# Fitting a minibinder to acylphosphatase, swap by swap

This site on acylphosphatase from Cupriavidus pinatubonensis poses a mixed chemical problem. A glycine-rich loop offers mostly backbone, a helix presents both charged and greasy side chains, and a nearby stretch interleaves acidic and hydrophobic residues. A 73-residue minibinder has to suit them all with one surface.

Nothing here is measured in a lab: both the structures and the outcomes are computed.

Target sequence: METWHMTAHGRVQGVGYRAGCAQAAIALGVRGWVRNRADGTVEVMASGTIQQLEALRNWMQAGPPAAHVARVDVEPGQGKFEDFDLRPTL

Starting binder: GPPEIDVKLYEDDDANRAAGVSGSEDDRLLVVKIRVKGTRRQSLAVLPRAVALELVAALRERYPNVPVFVHYL

Each step makes one or more swaps in the template, meaning the best design so far. Target residues are always marked as such, and all others belong to the binder.

## Step 1: Asp14Tyr/Arg17Asn/Ser43Trp/Val46Tyr

True or false: Asp14Tyr/Arg17Asn/Ser43Trp/Val46Tyr boosts predicted affinity?

Result: False; predicted affinity stays about level, and the template is unchanged.

In the binder's first helix, Asp14 hydrogen-bonds to the backbone of target Gly14. Tyrosine trades that bond for packing against target Gly14, Val15, Gly16 and Ala66. On the third strand, Tyr46 rests against target Ala19, which valine only grazes. Asn17 and Trp43 make no lasting contact.

Elsewhere, Tyr10 gains a hydrogen bond to the backbone of target Leu86, while Asp12 loses its salt bridge to target Arg18. Such gains and losses may cancel.

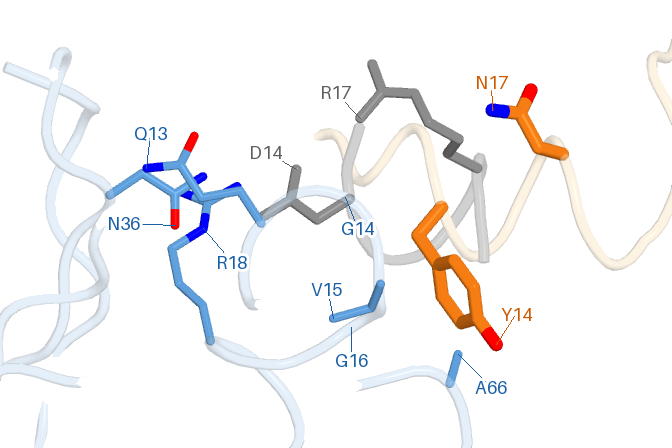
Asp14Tyr and Arg17Asn near target Gly14, Val15 and Gly16, with old side chains gray, new ones orange and target residues blue. Dashes in these pictures mark polar contacts in a single prediction; some don't hold up in repeat predictions, and the text doesn't count them.

## Step 2: Tyr10Trp

By the best estimate, does Tyr10Trp strengthen, weaken or preserve binding?

Result: It weakens predicted binding, so tyrosine stays.

Tyr10, on the first strand, hydrogen-bonds to target Asp85 and lies against target Leu86. With tryptophan, the binder cannot be placed reliably. The larger ring lacks tyrosine's hydroxyl and probably cannot reproduce both interactions.

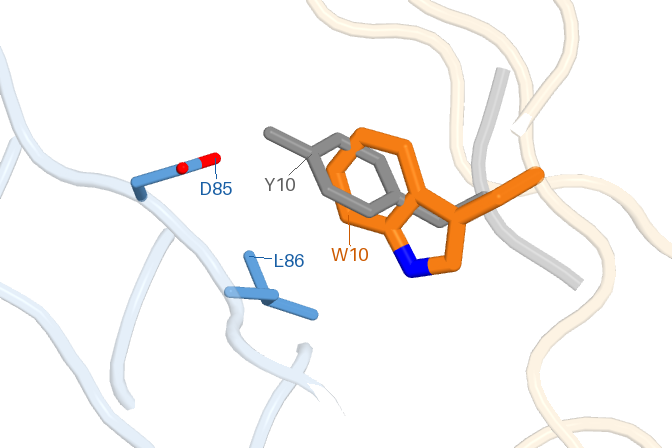
Tyr10Trp beside target Asp85 and Leu86.

## Step 3: Lys33Arg

Is predicted binding better after Lys33Arg, or not?

Result: Not. It is predicted to be worse, and the swap is dropped.

From the second strand, Lys33 forms salt bridges with target Asp83 and Asp85, hydrogen-bonds to the backbone of target Phe84 and leans on target Ile26. Arginine keeps the charge but leaves the binder's placement uncertain. Its broad, flat tip may fit poorly where lysine's compact ammonium group sits.

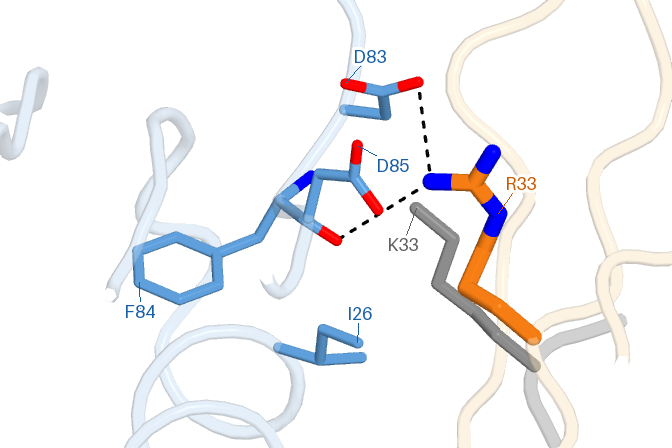
Lys33Arg among target Ile26, Asp83, Phe84 and Asp85.

## Step 4: Asp14Glu/Tyr63Phe

After Asp14Glu/Tyr63Phe, does modelled binding go down?

Result: Yes, modelled binding goes down, and neither swap is kept.

Glutamate lengthens the acid facing target Gly14, while phenylalanine removes a hydroxyl from a loop residue with no regular target contact. No dependable complex emerges, and this pair alone cannot show which swap is responsible.

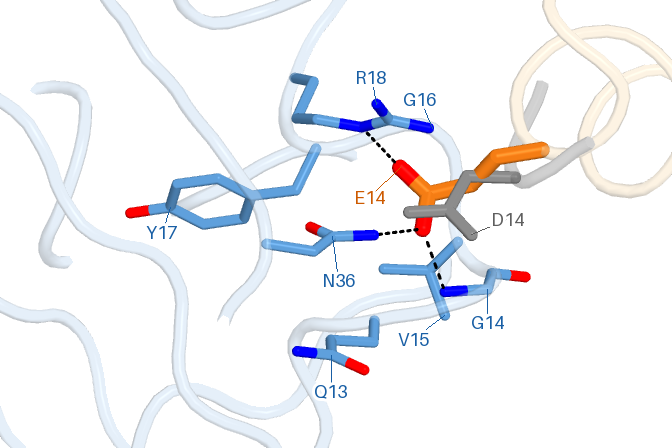
Asp14Glu near target Gly14, Arg18 and Asn36.

## Step 5: Lys33His/Val46Met

True or false: Lys33His/Val46Met raises computed affinity?

Result: False; computed affinity falls, so the template stands.

Histidine is shorter than lysine and mostly neutral, so it probably cannot bridge target Asp83 and Asp85. Methionine adds length near target Ala19. The new arrangement is too uncertain to reveal either residue's contacts.

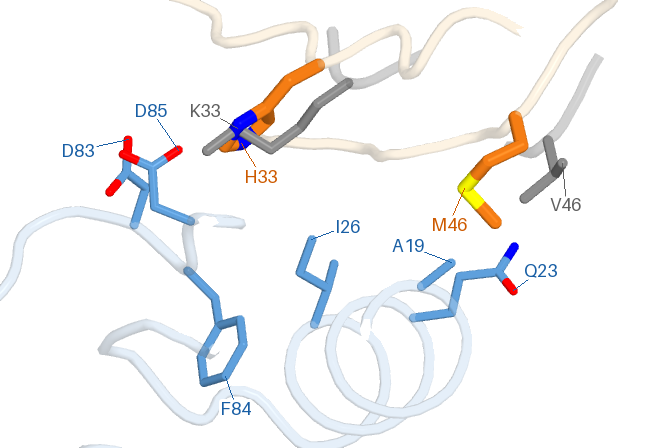
Lys33His/Val46Met with target Ala19, Ile26, Asp83 and Asp85.

## Step 6: Lys33His

Is Lys33His alone expected to strengthen, weaken or preserve binding?

Result: It weakens binding, by this prediction, and Lys33 remains.

Again the binder finds no convincing position, so histidine does harm without Met46. Together with the arginine result, this suggests that the target's acidic patch needs lysine's shape as well as its charge.

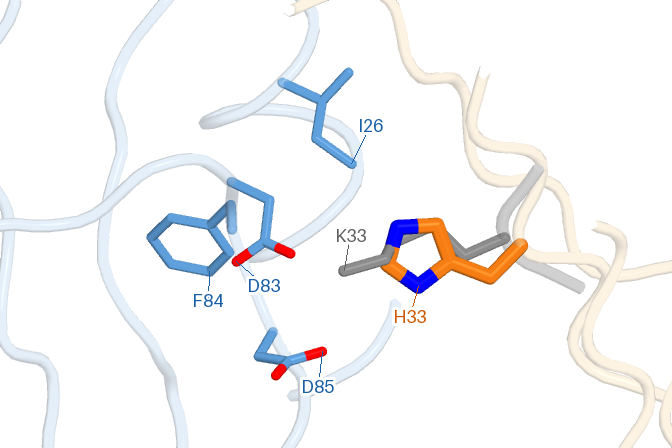
Lys33His beside target Ile26, Asp83, Phe84 and Asp85.

## Step 7: Asp14Glu

Does Asp14Glu by itself make predicted binding better, or not?

Result: Not. Predicted binding is worse, and aspartate stays.

The added methylene is enough to leave the complex poorly defined, without Tyr63Phe. It may push the carboxylate out of position for the hydrogen bond to target Gly14.

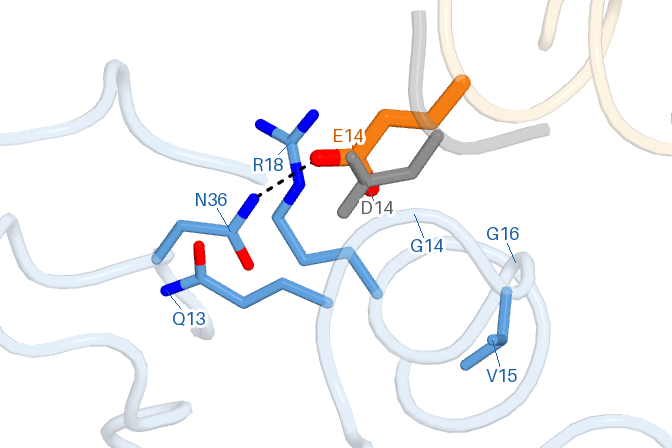
Asp14Glu alongside target Gly14, Val15, Arg18 and Asn36.

## Step 8: Gln42Val

Does computed binding drop after Gln42Val?

Result: No, computed binding stays roughly level. The template keeps glutamine.

Gln42, on the third strand, touches target Ile26 and Asp83. The smaller, nonpolar valine retains only the isoleucine contact, while Arg35 picks up a salt bridge to target Asp83, which may compensate.

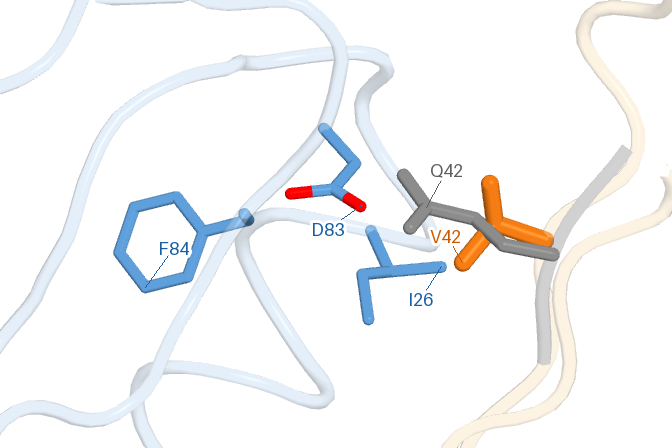
Gln42Val near target Ile26, Asp83 and Phe84.

## Step 9: Asp14Leu

True or false: Asp14Leu lifts predicted affinity?

Result: False; predicted affinity declines, and the swap is discarded.

Leucine's side chain cannot hydrogen-bond to target Gly14, and no trustworthy placement results. Losing that bond may not be the whole explanation, since tyrosine is tolerated in step 1, perhaps through its broader packing or the accompanying swaps.

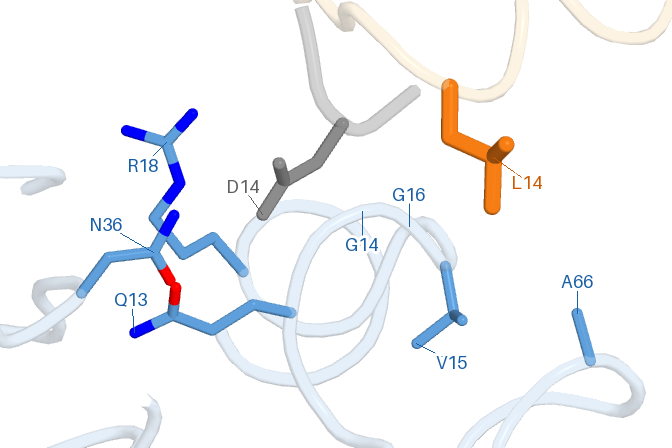
Asp14Leu near target Gly14, Val15, Gly16 and Ala66.

## Step 10: Arg41Glu/Pro64Glu

What is the best estimate for Arg41Glu/Pro64Glu: stronger, weaker or preserved binding?

Result: Far stronger, by this prediction. This becomes the template.

Neither loop position touches the target consistently, before or after. Elsewhere, Arg35 gains a salt bridge to target Asp83, and the terminal Leu73 settles against target Arg18 and Leu86, while Val31 loses contact with that target leucine.

The added negative charge or the altered loop flexibility might change how the binder sits. The contacts do not establish a cause, and neither swap can be credited alone.

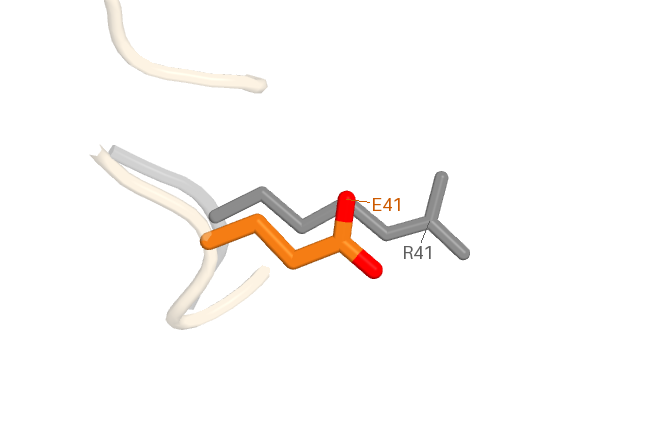
Arg41Glu, with no target residue close enough to be drawn.

## Step 11: Glu11Arg/Ala15Val

Is modelled binding better after Glu11Arg/Ala15Val, or not?

Result: Not. Modelled binding is worse, so the pair is set aside.

Position 11, on the first strand, reverses charge without engaging the target. In the first helix, Ala15 brushes target Gly16, and valine also brushes target Ala19.

Ala18 gains a backbone hydrogen bond with target Gly14, and Arg35 a salt bridge with target Glu82. However, Leu73 loses its packing against target Arg18, Leu86 and Arg87, which may outweigh both.

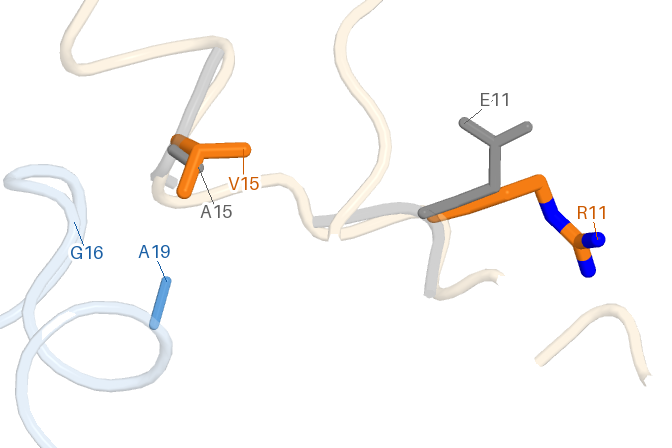
Glu11Arg/Ala15Val with target Gly16 and Ala19.

## Step 12: Ala15Val

With Ala15Val alone, does predicted binding go down?

Result: No, predicted binding goes up instead. Val15 joins the template.

Valine again makes light contact with target Gly16 and Ala19, and its extra methyl groups may fill a little space beside these small residues. The comparison points to Glu11Arg as the liability in step 11, at least alongside Val15.

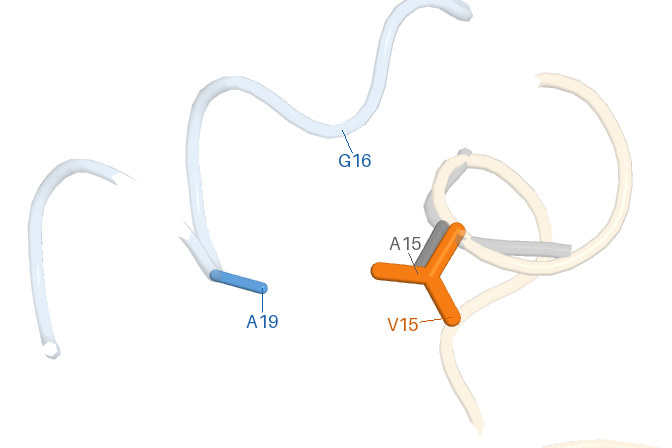
Ala15Val beside target Gly16 and Ala19.

## Step 13: Asp6Glu/Ser24Asp/Glu61Arg/His71Arg

True or false: Asp6Glu/Ser24Asp/Glu61Arg/His71Arg boosts computed affinity?

Result: True, computed affinity rises slightly, and all four swaps carry forward.

They sit in the first strand, a loop, the second helix and the fourth strand, respectively, all without sustained target contact before or after. Lys8 loses a salt bridge to target Asp83, so the contacts do not explain this small gain.

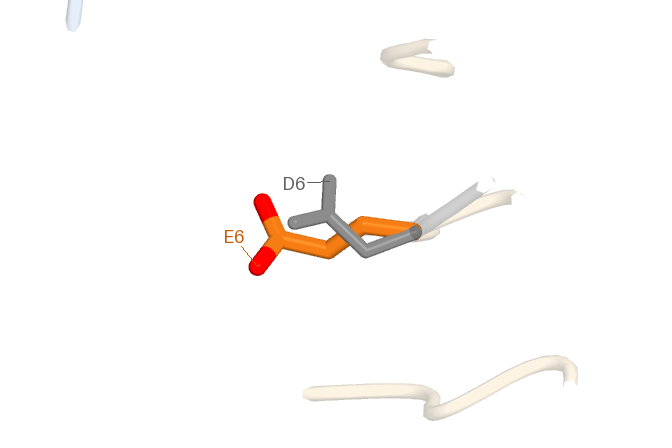
Asp6Glu, with no target residue near enough to show.

## Step 14: Leu53Arg

Is Leu53Arg expected to strengthen, weaken or preserve binding?

Result: It roughly preserves predicted binding, and the template keeps leucine.

Neither side chain engages the target from this spot in the second helix, which may be why exchanging a hydrophobic group for a charged one matters little.

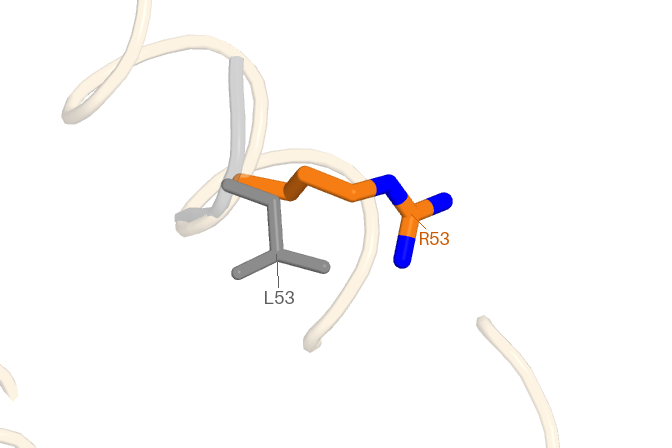
Leu53Arg, with no target residue within drawing range.

## Step 15: Pro3Val

Is predicted binding better after Pro3Val, or not?

Result: Not. It is predicted to be far worse, and proline stays.

Neither residue makes steady target contact from this loop, yet the interface shifts. Asp14 loses its packing against target Gly14 and a salt bridge it makes to target Arg18 in the template. Leu73 also leaves that arginine.

New links from Lys8 to target Asp83 and from Ala18 to target Gly14 apparently fail to compensate. Proline's rigid ring may help hold the binder's shape, though that is only an inference.

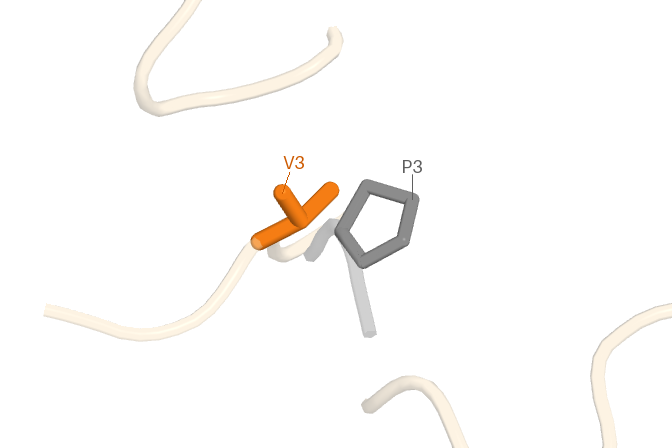
Pro3Val, with no target residue close enough to appear.

## The final design

The best design comes from step 13 and carries Asp6Glu/Ala15Val/Ser24Asp/Arg41Glu/Glu61Arg/Pro64Glu/His71Arg. Its predicted binding is far better than the starting binder's, and its interface is modelled with confidence.

Final binder: GPPEIEVKLYEDDDVNRAAGVSGDEDDRLLVVKIRVKGTREQSLAVLPRAVALELVAALRRRYENVPVFVRYL

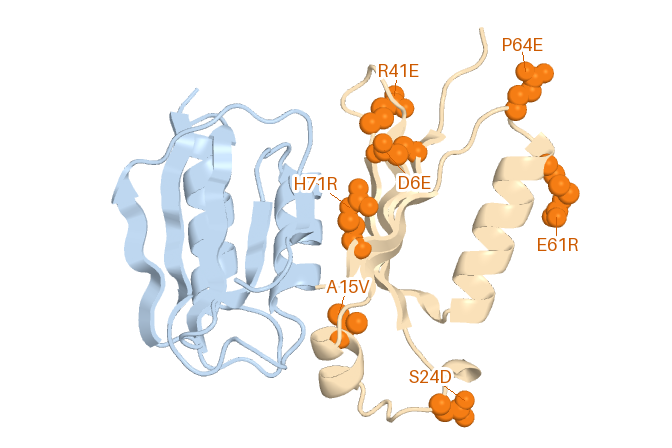
The whole final complex, with the target pale blue, the binder pale orange and side chains that differ from the start as orange spheres.

## What this target wants

At the target's acidic stretch, the predictions favor lysine at position 33, reaching target Asp83, Asp85 and the backbone of target Phe84. They also favor tyrosine at position 10, hydrogen-bonding to target Asp85 while covering target Leu86. Lys8 adds a salt bridge to target Asp85.

At the glycine-rich loop, they favor a short acid at position 14, which in the final design bonds to target Gly14, Arg18 and Asn36. Asp12 pairs with the same arginine, and valine is preferred to alanine at position 15. Packing completes the interface: Ala18 against target Val15, Gln42 and Leu44 against target Ile26, and Leu73 against target Arg18, Leu86 and Arg87.

The predictions argue against arginine or histidine at binder position 33, tryptophan at 10, glutamate or leucine at 14, and probably arginine at 11. Positions outside the interface matter too: the predictions strongly favor the Glu41/Glu64 pair, and proline over valine at position 3.